Designing a minibinder for a dienelactone hydrolase domain

The target is a dienelactone hydrolase domain-containing protein.

Target sequence: MTNLDFPQAVEEIKQTAEFLKQEGATKIGVTGFCMGGALTIAAGVKCPDHFACAAPFYGVPPQEYFDYSTMKVPVQAHFGAEDKLEGFSDPATAKKLEEALKKAGCEHEVHLYDGVGHAFMNGMVPEWQEKKKALGFGDHVPAQVEMAWERLFGFLGKHLS

Starting binder, the first reference: EGYFFFFFRRRDDDGDDVRLRAYRRDGVKIVVLFFGRRFRDDDDDAVDALLRLMDERRRRYFPPPPDPDEPVYVLLVDLGDFFLRLFFGRQ

Every structure and outcome here reflects a computer model's view of the interface, not a laboratory measurement.

Step 1. Binder Val74 touches target Leu156, Phe82 lies against target Phe33, Met121, Asn122 and Met124, and Phe88 meets target Lys131 and Leu135. Does V74S+F82L+F88W retain, exceed or fall short of the reference's binding?

Result: Predicted binding falls far short, with no reliable pose. Lost nonpolar contact at 74 or 82 may contribute, but the three effects cannot be separated.

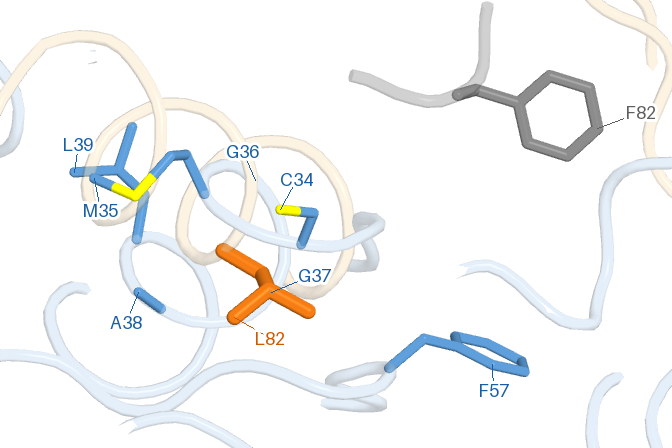
F82L overlaid on the reference pose near target Cys34 and Met35, with the old side chain gray, the new one orange and target residues blue. Each close-up shows one of several predicted models, with close polar atoms joined by dashes; the discussion ignores those that don't recur across predictions.

Step 2. Binder Arg57 forms a salt bridge with target Glu146, strand residue Leu75 touches target Thr16 and Phe51, and Asp81 hydrogen-bonds to the backbone of target Met35. After R57Y+L75T+D81V, how well does this binder bind?

Result: Probably far less well, and the model cannot place it confidently. Each mutation plausibly removes something useful: a positive charge, nonpolar bulk or a hydrogen-bond acceptor.

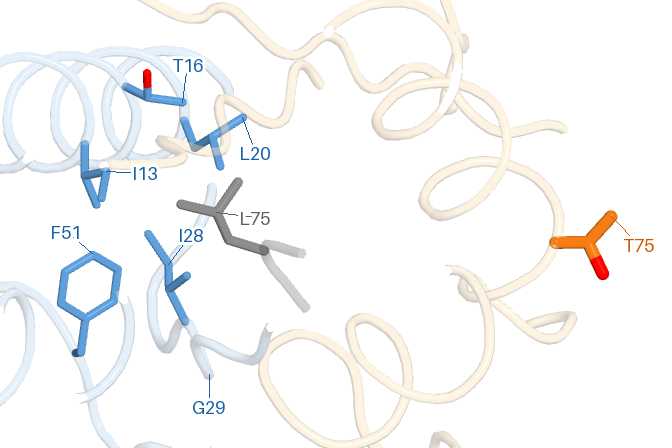
L75T overlaid on the reference pose, with target Ile13, Thr16 and Phe51.

Step 3. Besides pairing with target Glu146, Arg57 in the binder's first helix rests against target Trp149 and Phe153. Following R57K, how does binding compare with the reference?

Result: It is predicted to be comparable, and the reference stays. Lysine keeps all three partners, suggesting that either long, positive side chain serves.

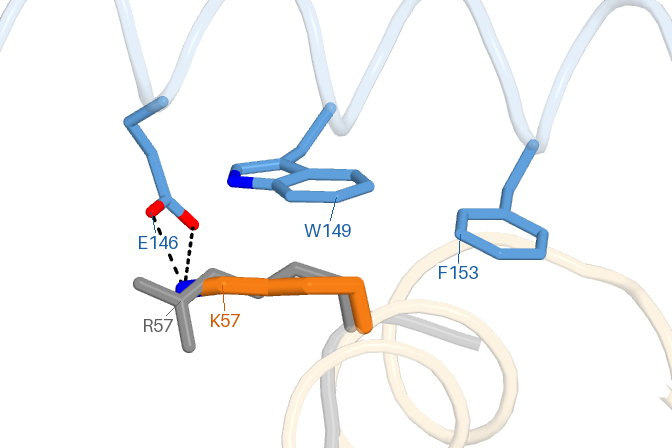
R57K with target Glu146, Trp149 and Phe153.

Step 4. Binder Phe35 touches target Ala9, Glu12, Ile13 and Leu39, Asp78 has no steady partner, and Phe88 meets target Lys131 and Leu135. Does F35Y+D78V+F88L match, exceed or fall short of the reference?

Result: It exceeds it in predicted binding and becomes the reference. Tyr35 hydrogen-bonds to the backbone of target Gly36, while Leu88 only grazes target Val125. Val78 touches target Ile13, Gly36 and Leu39 and pairs with the Thr31 backbone, much as binder Val77 does in the starting design. The pose shifts, apparently sliding this strand by one residue, and valine should suit that nonpolar site better than aspartate.

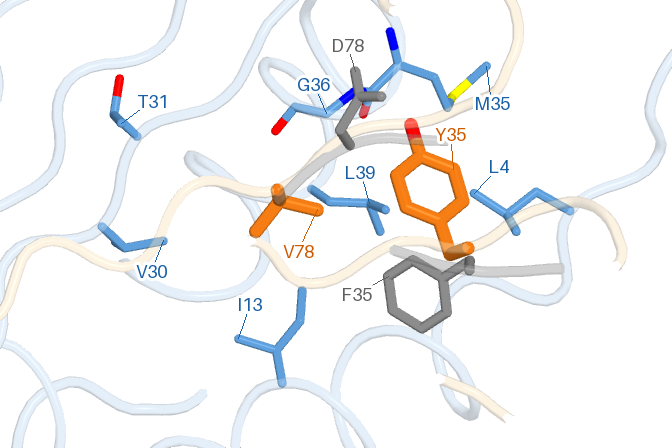
F35Y+D78V with target Ile13, Thr31, Gly36 and Leu39.

Step 5. In the binder's loops, Asp12 has no steady partner and Phe62 covers target Phe153, Leu156, Gly157 and Leu160. Binder Val74 now faces target Ala25 and Ile28. After D12N+F62M+V74I, how well does it bind?

Result: Probably better, and all three mutations carry forward. Asn12 brushes target Gln8 and Glu12, and Met62 keeps its predecessor's partners. The pose shifts again, bringing Ile74 against target Phe153 and Leu156 and binder Tyr73 back to target Leu20. The larger isoleucine may fill the space beside the target helix better.

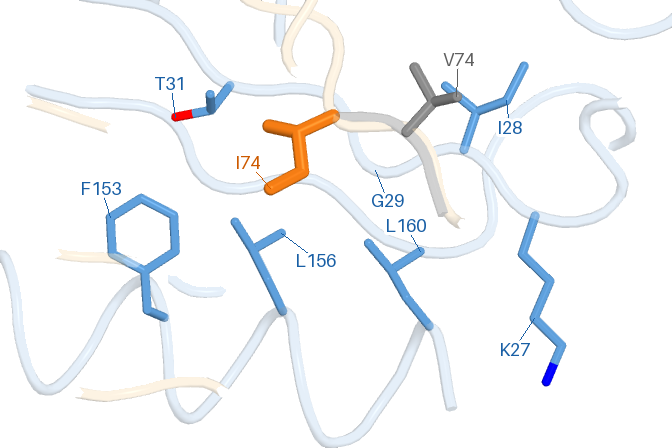
V74I with target Ile28, Phe153 and Leu156.

Step 6. Binder Leu76 lies against Thr31 and Phe33 on the target's strand. Following L76V, how does binding compare with the reference?

Result: The prediction is about the same, so the reference stays. Valine reaches both residues, suggesting that leucine's extra length is dispensable.

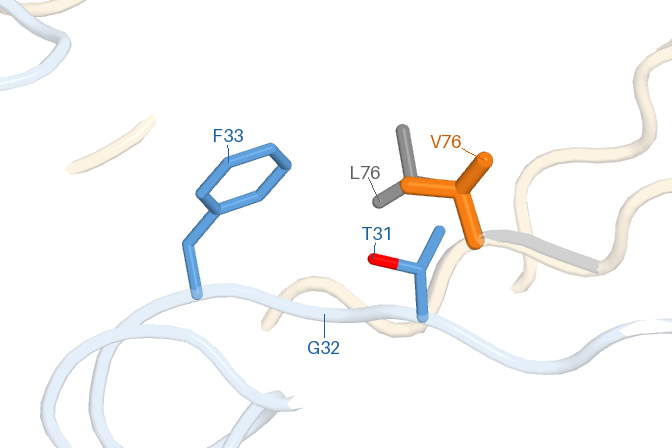
L76V with target Thr31, Gly32 and Phe33.

Step 7. Binder Tyr73 touches target Leu20, Ala25 and Ile28, Ile74 meets target Phe153 and Leu156, and Gly89 grazes target Val125. Does Y73R+I74L+G89R retain, exceed or fall short of the reference's binding?

Result: It is predicted to fall far short, without a dependable pose. Arg73 would put a charge on a nonpolar patch, and leucine favors strands less than isoleucine does. Either could contribute.

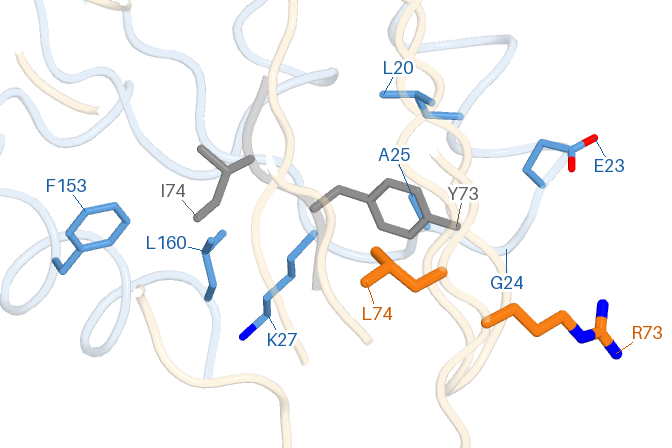
Y73R+I74L overlaid on the reference pose, with target Leu20, Ala25 and Phe153.

Step 8. Binder Arg10 brushes target Gln15, Ile74 sits against target Phe153 and Leu156, and Arg90 has no lasting contact. After R10V+I74S+R90K, how well does it bind?

Result: Probably far less well, and no convincing complex emerges. Ser74 is the main suspect, since it replaces the only closely packed residue of the three and also appears in step 1, though never alone.

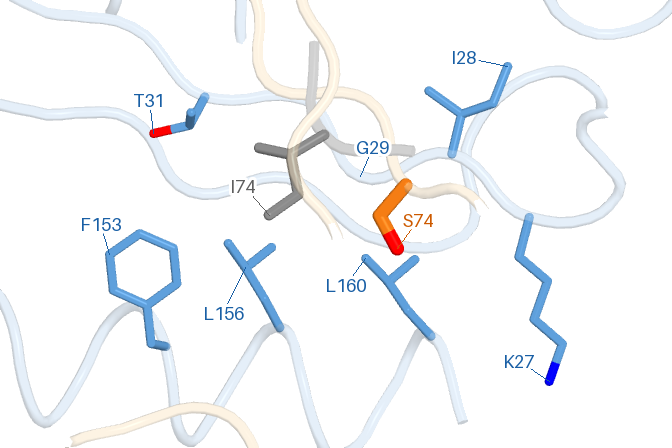
I74S overlaid on the reference pose, with target Phe153, Leu156 and Leu160.

Step 9. Met54, in the binder's first helix, touches target Trp149 and Phe153. Following M54V, how does binding compare?

Result: It is expected to be comparable, and the reference keeps methionine. The shorter valine holds target Trp149 but loses Phe153, a contact that seems expendable from this position.

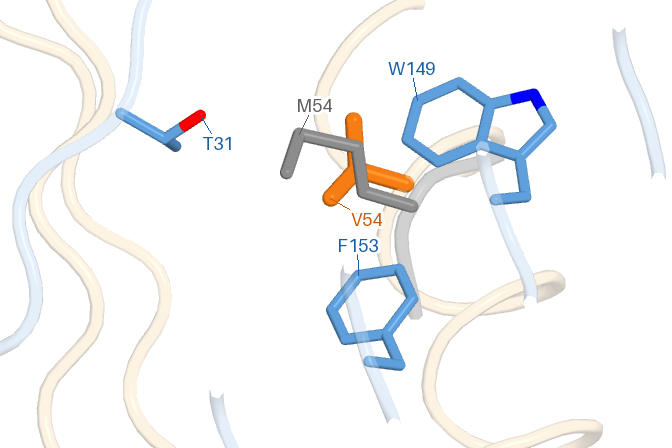
M54V with target Trp149 and Phe153.

Step 10. Binder Val31 and Tyr73 both touch target Leu20, Tyr73 pairs with the backbone of target Lys27 and Gly29, and Ile74 faces target Phe153 and Leu156. Does V31I+Y73W+I74V match, exceed or fall short of the reference?

Result: Predicted binding falls short. Ile31 still touches target Leu20, but Trp73 moves to target Leu160 and Ser161, and Val74 takes over the backbone pairing. This resembles the strand alignment of step 4, supporting the idea that Tyr73 and Ile74 together hold a more favorable one.

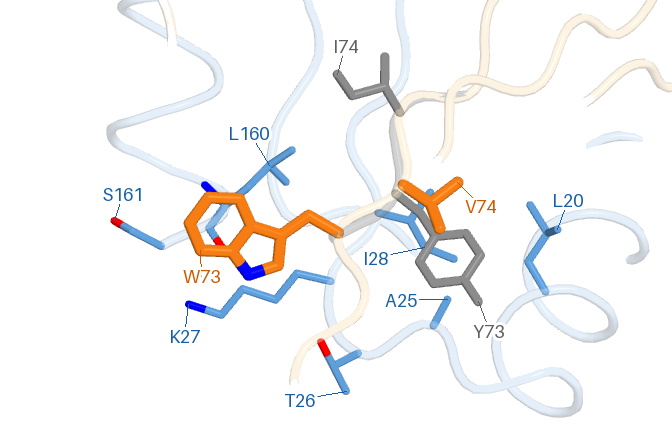
Y73W+I74V with target Ala25, Ile28, Leu160 and Ser161.

Step 11. Binder Arg10 grazes target Gln15, Tyr61 hydrogen-bonds to target Glu146, Leu76 touches target Thr31 and Phe33, and Phe82 now lacks a steady partner. After R10F+Y61R+L76V+F82E, how well does it bind?

Result: Probably better, making this the new reference. Phe10 lies against target Glu12 and Gln15, Arg61 forms a salt bridge with target Glu150, Val76 keeps the same partners, and Glu82 touches target Met1. Since L76V alone is neutral, the gain likely comes from the others, perhaps through added packing and a positive charge beside the target's glutamates.

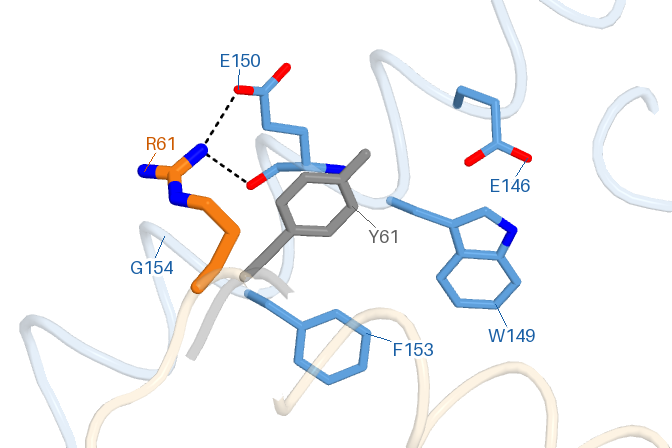
Y61R with target Glu146, Glu150 and Phe153.

Step 12. Leu88, in the binder's second helix, makes no consistent target contact. Following L88F, how does binding compare with the reference?

Result: It is predicted to be better, and the mutation is kept. The restored phenylalanine reaches target Val125, while binder Leu86 gains target Cys34 and Ala119 and trades packing against target Trp128 for a hydrogen bond. The larger ring may help seat this helix.

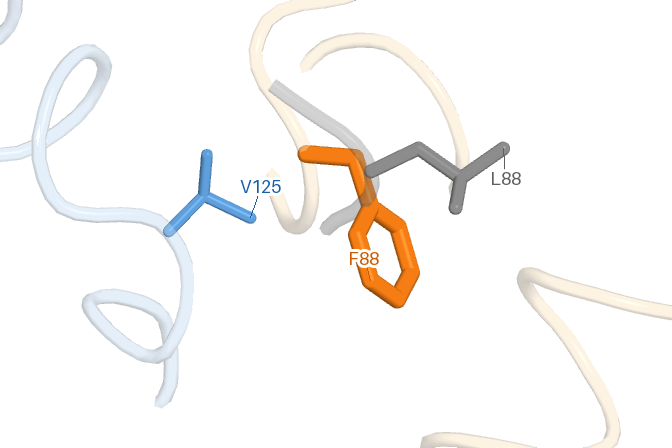
L88F with target Val125.

Step 13. Binder Leu20 touches target Thr16 and Phe19, binder Val31 meets the target's own Leu20, and Met54 rests on target Trp149 and Phe153. Does L20M+V31K+M54E retain, exceed or fall short of the reference's binding?

Result: Modelled binding falls far short, with no trustworthy placement. Lys31 and Glu54 would both press charges against nonpolar surfaces, a likely cost that the tolerated Val54 avoids.

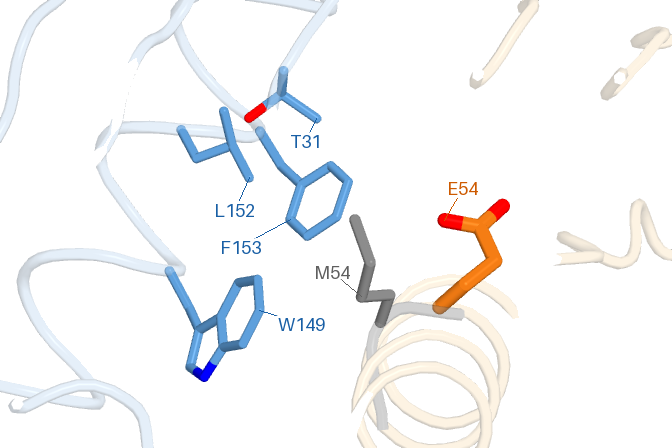
M54E overlaid on the reference pose, with target Trp149, Leu152 and Phe153.

Step 14. Binder Phe10 touches target Glu12 and Gln15, Arg61 meets target Glu150 and Phe153, Met62 covers target Phe153, Leu156 and Gly157, and Pro71 skims target Gly24 and Thr26. After F10T+R61Q+M62F+P71Y, how well does it bind?

Result: Probably far less well. Gln61 and Phe62 keep the same partners and Tyr71 adds backbone pairing with target Thr26, but Thr10 barely reaches the target. Binder Arg11 loses its salt bridge to target Glu11, and Tyr35 its hydrogen bond to target Glu12. A looser hold on that helix, or the lost charge at 61, may be responsible.

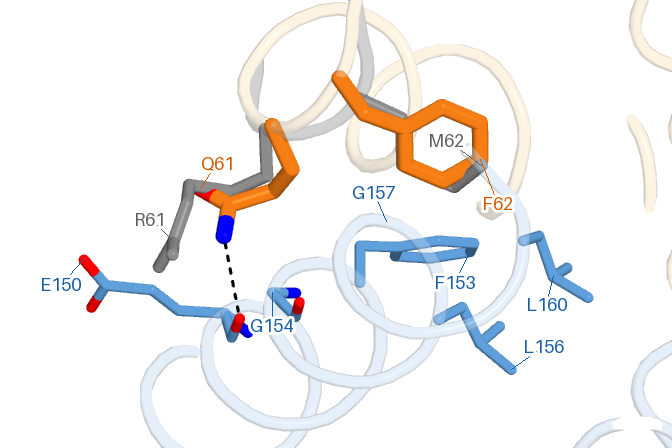
R61Q+M62F with target Glu150, Phe153 and Leu156.

Step 15. Binder Phe8 lies on target Thr16 and Phe19, Met62 on target Phe153, Leu156 and Gly157, and Tyr73 on target Leu20, Ala25 and Ile28. Following F8Y+M62V+Y73F, how does binding compare?

Result: It is predicted to be far worse. Tyr8 hydrogen-bonds to target Thr16, and Val62 and Phe73 keep the same partners. Binder Val77 loses its backbone bond to target Phe33, and Leu86 its contact with target Ala119, but these modest changes do not readily explain so large a drop.

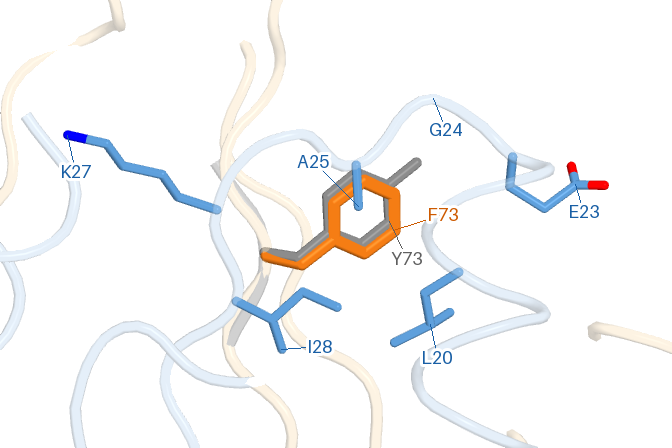
Y73F with target Leu20, Glu23, Ala25 and Ile28.

The best design comes from step 12 and is predicted to bind far better than the start, with a confidently modelled interface. It carries R10F+D12N+F35Y+Y61R+F62M+V74I+L76V+D78V+F82E.

Final sequence: EGYFFFFFRFRNDDGDDVRLRAYRRDGVKIVVLFYGRRFRDDDDDAVDALLRLMDERRRRRMPPPPDPDEPVYILVVVLGDEFLRLFFGRQ

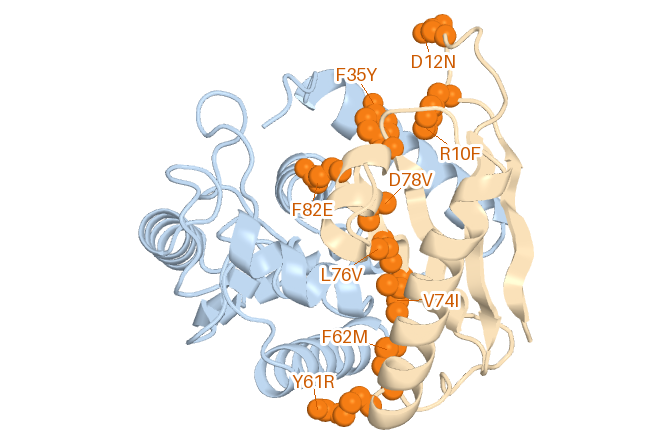
The final complex, with the target pale blue, the binder pale orange and side chains that differ from the start as orange spheres.

The predictions favor a binder strand, Tyr73 to Val77, that pairs with the backbone of target Lys27, Gly29, Thr31 and Phe33 and carries largely nonpolar side chains on both faces. Tyrosine at 73 and isoleucine at 74 are the preferred pair, while 76 accepts leucine or valine. Against target Trp149 and Phe153, binder position 54 takes methionine or valine, with Met62 nearby and long, positive side chains at 57 and 61 facing target Glu146 and Glu150.

Around this core, the favored design lays aromatic Phe6, Phe8, Phe10 and Tyr35 along the target helix from Ala9 to Glu23, and phenylalanine beats leucine at 88 beside target Val125. Though the evidence comes from combined mutations, the predictions argue against charges at binder positions 31, 54 and 73, and against small polar residues at 74 and 75.